# Fitting a nanobody to HPr

How can a binder grip a surface built largely from small and charged side chains? This site on HPr, a bacterial phosphocarrier protein, combines alanine-rich helices and two phenylalanines with adjoining loops and several acidic residues. Every structure and effect described here comes from computer prediction, and none has been confirmed by experiment.

Target: MKEFKYTIKDPVGIHARPAGLLVKELTAFSSNVSIHRGEDSCDGKKLLAMMKLRVKQGEEIILRVEGPDEDAATAAAKAFIESTL

Starting nanobody: EVQLVESGGGLVKPGGSLRLSCAASGFTLSDYFNFWFRQAPGKEREFVSAINKDGRTYYADSVKGRFTISRDNAKNSLYLQMNSLRAEDTAVYYCVTPIKVGGEHFEYWGQGTLVTVSS

A model of the two together, with the target as the first chain:
């Protein structure tokens, strides 16, 4: 299991366009991906669920990745998030 | 048989350049996400760069602007152009691809190629 913490910099937070692109990237991997905002969480491969987290600028999320390609999946997710959100 | 074979590593002075190659066989690189990772002595493996199926590229902050990943689909090969090399870039560099086998993706790692940046 891999874990990645990140504080959102995007002024609109996690909104539809970057969420959709992130979901697309994550579906290239078999690993399970969950995104956590405090006590709330979602499947990182489900666009609508991610939007319902309503993550805002300045909020910390935790990405948890587990599976046979977890190193690659975490690296891709981290690189996307750091460059886009 | 799936194989990833890295080459192009060597000794170079700070400020120099190297081009790493990764020849893939047994599968098509462009069907998957392709990665460069590296491991310096005594440190954990770290992400360097990636290119997805559509050709979108990603870089670690420490290499952004200095390294360029590319893929040649005709040669089924992945490349890393490394410019403005620094001592901190010294590491074994690995070509990595998660490949779908039996309905799940598994990480395949090459043997690595050593890059030494030293005066």

Residues are numbered sequentially along each chain, without an antibody numbering scheme. Target residues are marked HPr, and all others belong to the nanobody. Each round is compared with the reference, the best design so far.

## Round 1: N52H

Problem: N52, in the binding loop CDR2, hydrogen-bonds to HPr E25. What happens with histidine there?

Solution: The predicted loss is large, and no reliable binding position emerges. Histidine can also donate a hydrogen bond, but its bulkier ring probably cannot match asparagine's geometry.

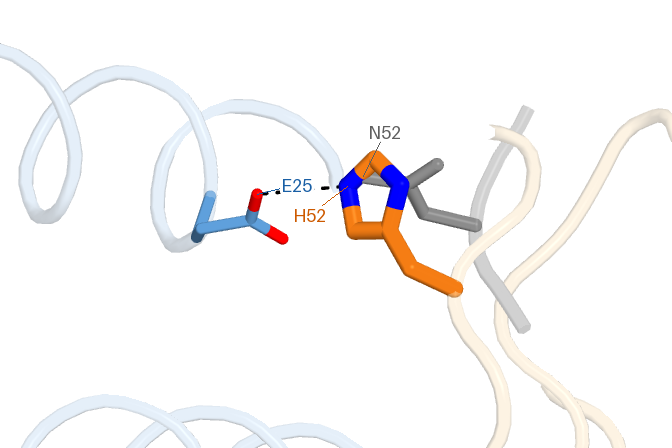
N52H beside HPr E25, with the old side chain gray, the new one orange and target residues blue. In every panel, a dashed line is a polar contact in that particular model; the text follows the consensus of the predictions, so the two can differ.

## Round 2: P98L

Problem: P98 in CDR3 rests against HPr F29 and A72. How does leucine compare?

Solution: Predicted binding is sharply reduced, and the complex becomes uncertain. Compact, rigid proline may both fit this space and shape the loop.

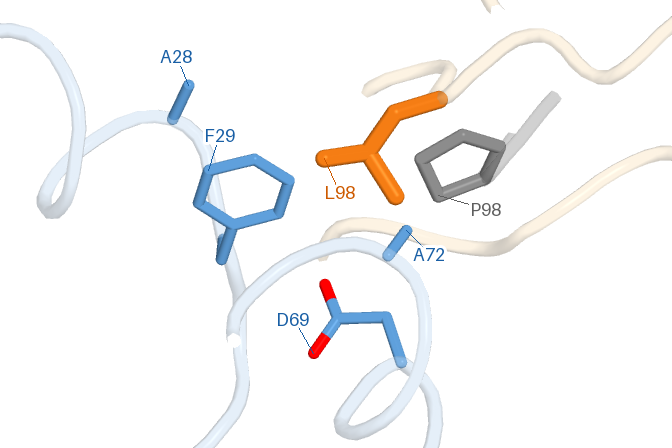
P98L near HPr A28, F29, D69 and A72.

## Round 3: K53R

Problem: K53 in CDR2 makes no lasting contact with HPr. Does switching to arginine matter?

Solution: The predicted effect is positive, and K53R joins the reference. R53 lies against HPr A28. With the charge unchanged, arginine's reach and flat guanidinium group are the likely advantages.

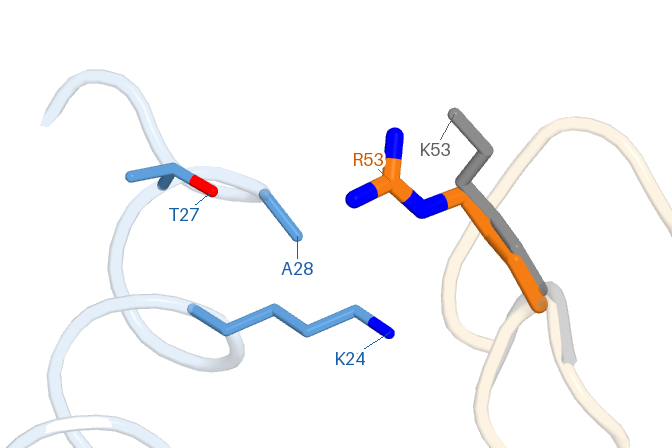
K53R near HPr K24, T27 and A28.

## Round 4: R53F and F106L

Problem: R53 touches HPr A28, while F106 in CDR3 meets HPr P68. How do phenylalanine and leucine fare in their places?

Solution: The pair ranks far worse, with no dependable placement. A nonpolar ring may suit the polar edge around position 53 poorly, but either change could be responsible.

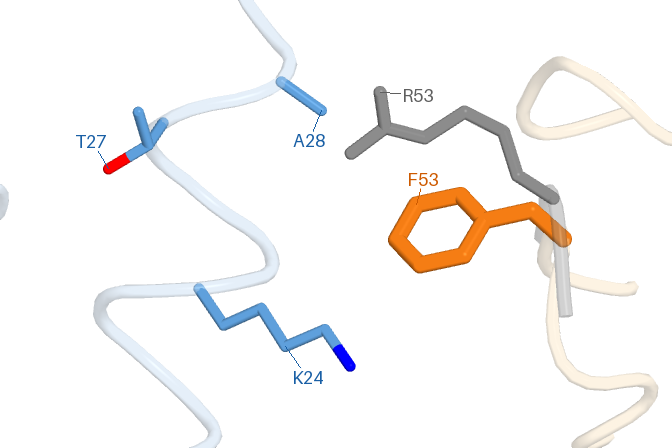
R53F near HPr K24, T27 and A28.

## Round 5: F33Y

Problem: F33 in CDR1 nestles among HPr E25, A28, F29 and A76. What does adding a hydroxyl do?

Solution: It is expected to hurt. Y33 hydrogen-bonds to HPr E25 and keeps the other contacts, but the bond may not repay the cost of stripping water from the hydroxyl.

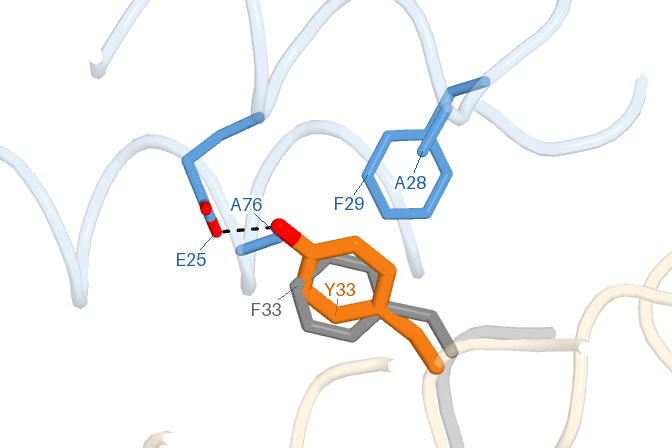
F33Y among HPr E25, A28, F29 and A76.

## Round 6: R53N and G103E

Problem: R53 contacts HPr A28, and G103 in CDR3 grazes HPr S30. What follows from asparagine and glutamate here?

Solution: A large predicted loss follows, leaving the binding position unresolved. Asparagine may be too short, or glutamate may restrict the loop and repel the acidic site.

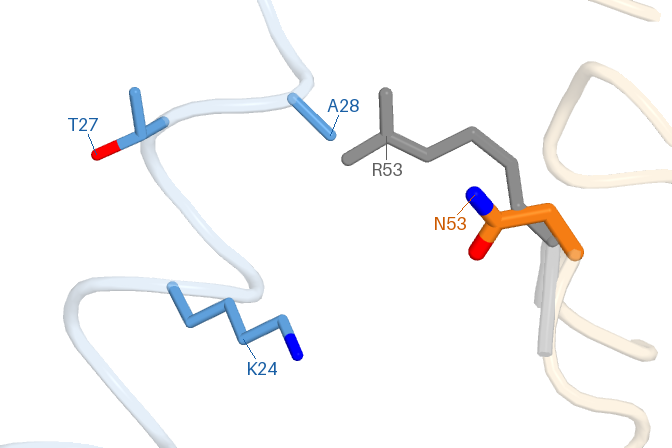
R53N near HPr K24, T27 and A28.

## Round 7: E104Q and H105Y

Problem: In CDR3, E104 touches HPr P68, while H105 hydrogen-bonds to HPr A28 and S30 and contacts HPr D69. How do glutamine and tyrosine compare?

Solution: Predicted binding is improved, and both changes are carried forward. Y105 spreads over HPr A28, F29 and S30, keeping the backbone hydrogen bond to that serine, which Q104 only brushes. Broader packing, less negative charge or both could explain the gain.

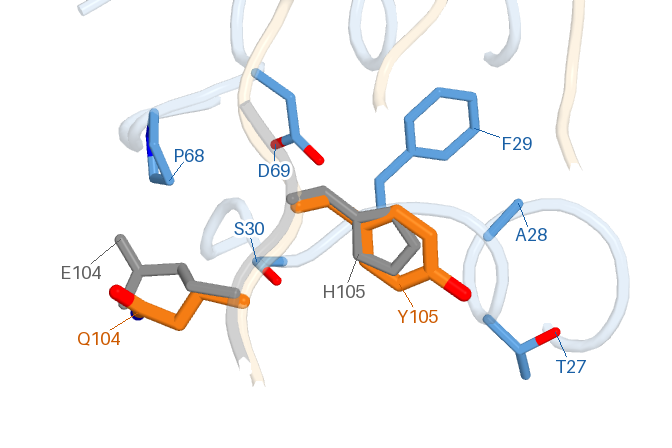
H105Y and E104Q near HPr A28, F29, S30, P68 and D69.

## Round 8: Y105R and F106H

Problem: Y105 covers HPr A28 to S30, and F106 meets HPr P68. What do arginine and histidine bring?

Solution: The predicted effect is strongly negative. R105 bonds to the HPr A28 backbone and reaches HPr D69 but leaves HPr F29, while H106 only skims HPr P68. F33 and R53 lose contact with HPr A28, and R53 loses a hydrogen bond to HPr T27, suggesting that the disturbance spreads across loops.

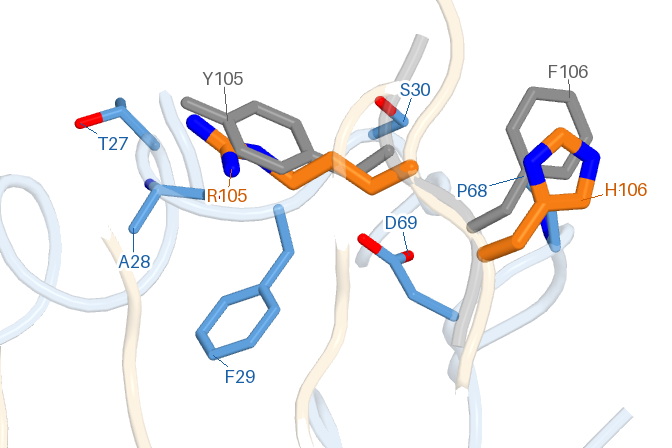
Y105R and F106H near HPr A28, F29, S30, P68 and D69.

## Round 9: F35L and Y105T

Problem: F35 in CDR1 spans HPr F29, A72, A75 and A76, and Y105 covers HPr A28 to S30. What if smaller side chains replace both rings?

Solution: The design ranks worse. L35 reaches only HPr A72. T105 bonds to HPr S30 and touches HPr D69, while R53 loses its bond to HPr T27. Reduced nonpolar coverage is a plausible cause, though neither change is isolated.

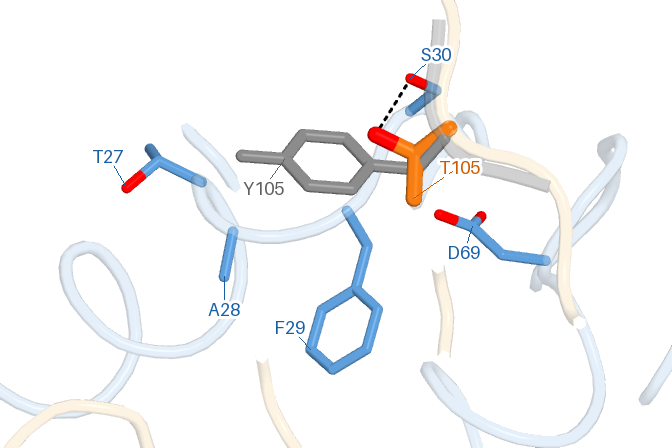
Y105T near HPr T27, A28, F29, S30 and D69.

## Round 10: Y105H and E107R

Problem: Y105 lies over HPr A28 to S30. E107 in CDR3 hydrogen-bonds to the backbone of HPr E70, D71 and A72, close to the aspartate's negative charge. What comes of restoring histidine and reversing E107's charge?

Solution: Predicted binding is greatly reduced, and no clear complex forms. Earlier references accommodate H105, so suspicion falls mainly on E107R.

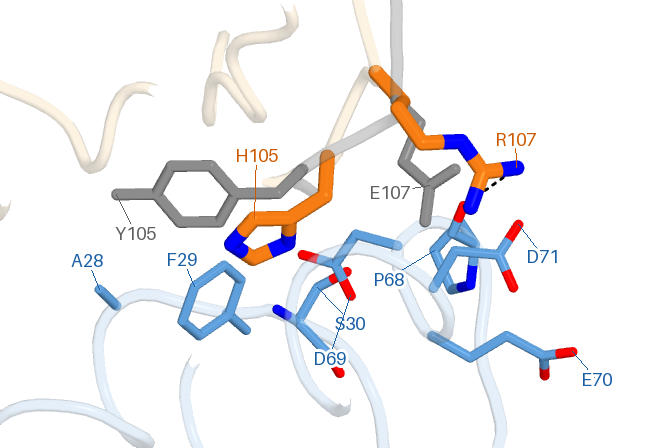
Y105H and E107R near HPr A28 to S30 and P68 to D71.

## Round 11: E107S

Problem: E107 holds the backbone of HPr E70 to A72 despite the like charge nearby. How does neutral serine perform?

Solution: It brings a large predicted loss and an uncertain placement. Backbone NH groups at the start of a helix welcome a carboxylate, and this capping probably outweighs the repulsion. Serine lacks both the charge and the reach.

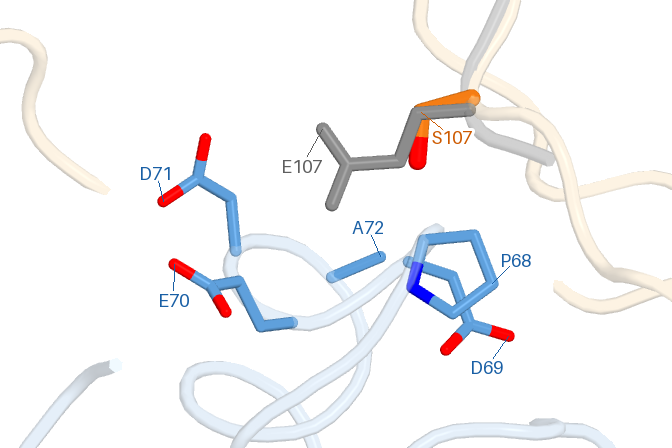
E107S laid onto the earlier design's pose, beside HPr P68 to A72.

## Round 12: Y58K

Problem: Y58 in CDR2 hydrogen-bonds to HPr E25 and leans on HPr A79 and F80. What does lysine do here?

Solution: It is expected to hurt considerably. K58 keeps only HPr A79 and forms no salt bridge. D54 loses its salt bridge with HPr K24, R56 leaves HPr F80, and E107 trades its bond to HPr E70 for one to HPr P68. Although W109 now touches HPr D71, tyrosine's ring and hydroxyl seem needed to seat CDR2.

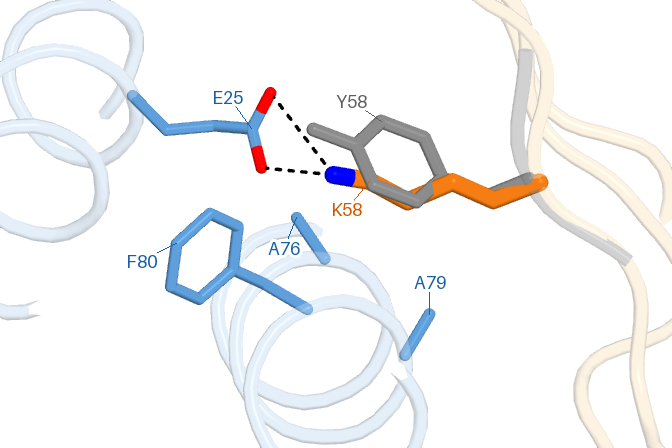
Y58K near HPr E25, A76, A79 and F80.

## Round 13: Y58W and E107R

Problem: Y58 engages HPr E25, A79 and F80, while E107 bonds to HPr E70 to A72. How do tryptophan and arginine fare?

Solution: They rank far worse, and the nanobody sits differently. W58 meets HPr F29, A75 and A76, while R107 forms a salt bridge with HPr D71 and bonds to the HPr P68 backbone. These contacts apparently cannot replace the original anchors.

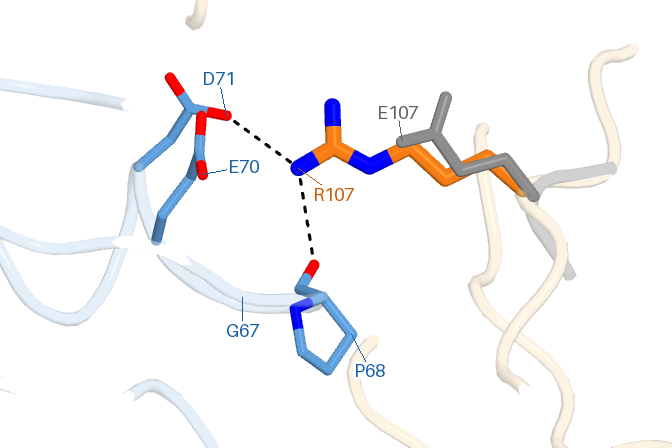
E107R near HPr G67, P68, E70 and D71, with the old binder laid onto the new pose.

## Round 14: I99V and F106R

Problem: I99 in CDR3 has no consistent target contact, and F106 rests on HPr P68. What is the effect of valine and arginine?

Solution: There is a predicted gain, and both enter the reference. V99 also lacks a stable contact and R106 merely grazes HPr P68, so contacts do not explain the result. Attraction to the acidic surface or altered loop shape might contribute.

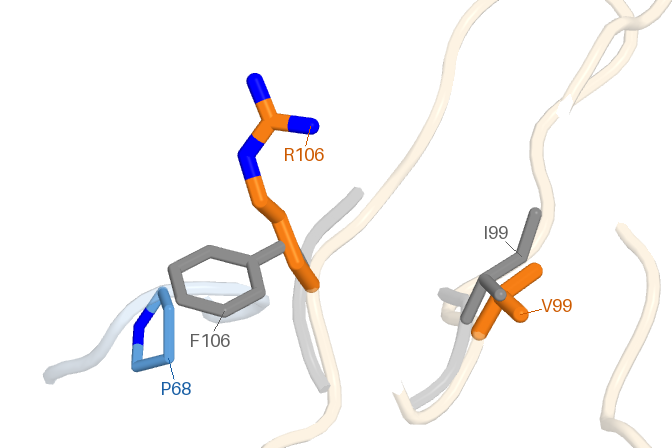
F106R and I99V, shown with HPr P68.

## Round 15: D54S and Y105R

Problem: D54 in CDR2 forms a salt bridge with HPr K24, and Y105 covers HPr A28 to S30. What happens with serine and arginine?

Solution: Predicted binding is much reduced. The salt bridge disappears, and R105 again trades HPr F29 for HPr D69. F33 and R53 lose the same contacts as in round 8, which implicates the shared Y105R, though D54S may add to the cost.

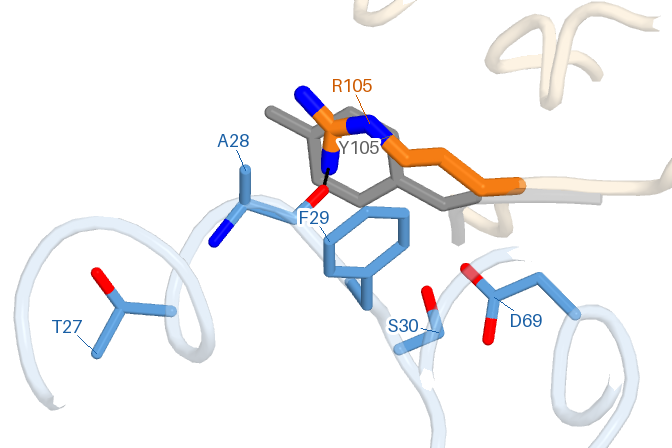
Y105R near HPr T27, A28, F29, S30 and D69.

## Round 16: F33G

Problem: F33 contacts HPr E25, A28, F29 and A76. What if glycine removes its side chain?

Solution: The predicted effect is heavily negative, with no trustworthy binding position. Removing the ring probably leaves a central cavity and may loosen CDR1.

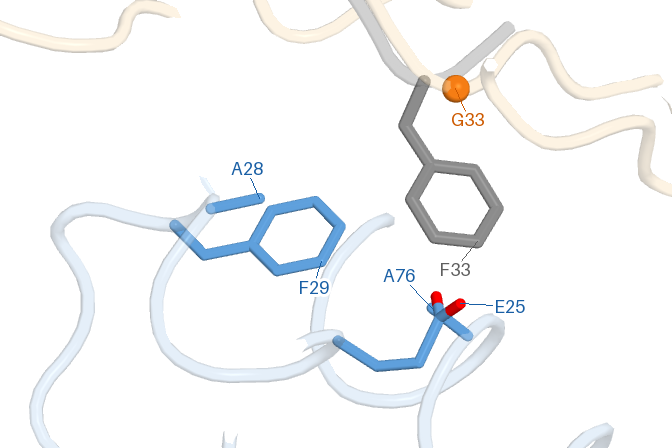
F33G among HPr E25, A28, F29 and A76.

## What HPr wants from a binder

The best design comes from round 14. It carries K53R, I99V, E104Q, H105Y and F106R, and ranks far better than the start, with a confidently predicted interface.

Final nanobody: EVQLVESGGGLVKPGGSLRLSCAASGFTLSDYFNFWFRQAPGKEREFVSAINRDGRTYYADSVKGRFTISRDNAKNSLYLQMNSLRAEDTAVYYCVTPVKVGGQYREYWGQGTLVTVSS

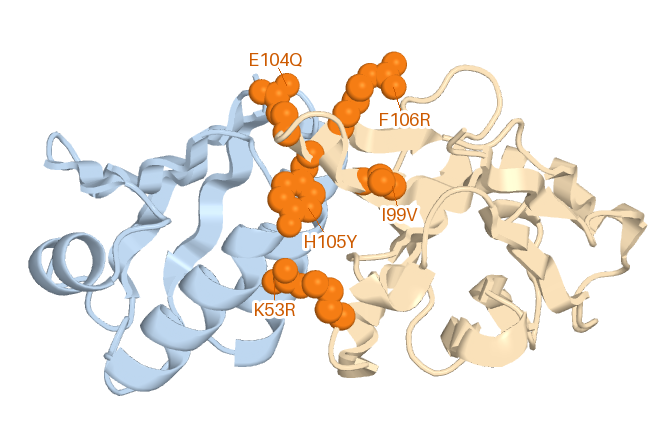
The final complex, with HPr pale blue, the nanobody pale orange and side chains that differ from the start as orange spheres.

The predictions favor a nonpolar center, with F33, F35 and compact P98 covering HPr F29 and nearby alanines. Y105 extends this aromatic cover, and framework F37 and F47, never varied, lie on HPr A75.

Around that center, they favor precisely placed polar groups. N52 and Y58 donate hydrogen bonds to HPr E25, D54 pairs with HPr K24, and long R53 reaches HPr T27 and the HPr K24 backbone. The E107 carboxylate caps HPr E70 to A72. Less negative or more positive charge appears welcome at peripheral positions 104 and 106, although each was altered only alongside another change.

The predictions argue against enlarging positions 52 or 98, shrinking the central rings, adding a hydroxyl at 33, putting basic residues at 58 or 105, and replacing E107 simply because an acid lies nearby.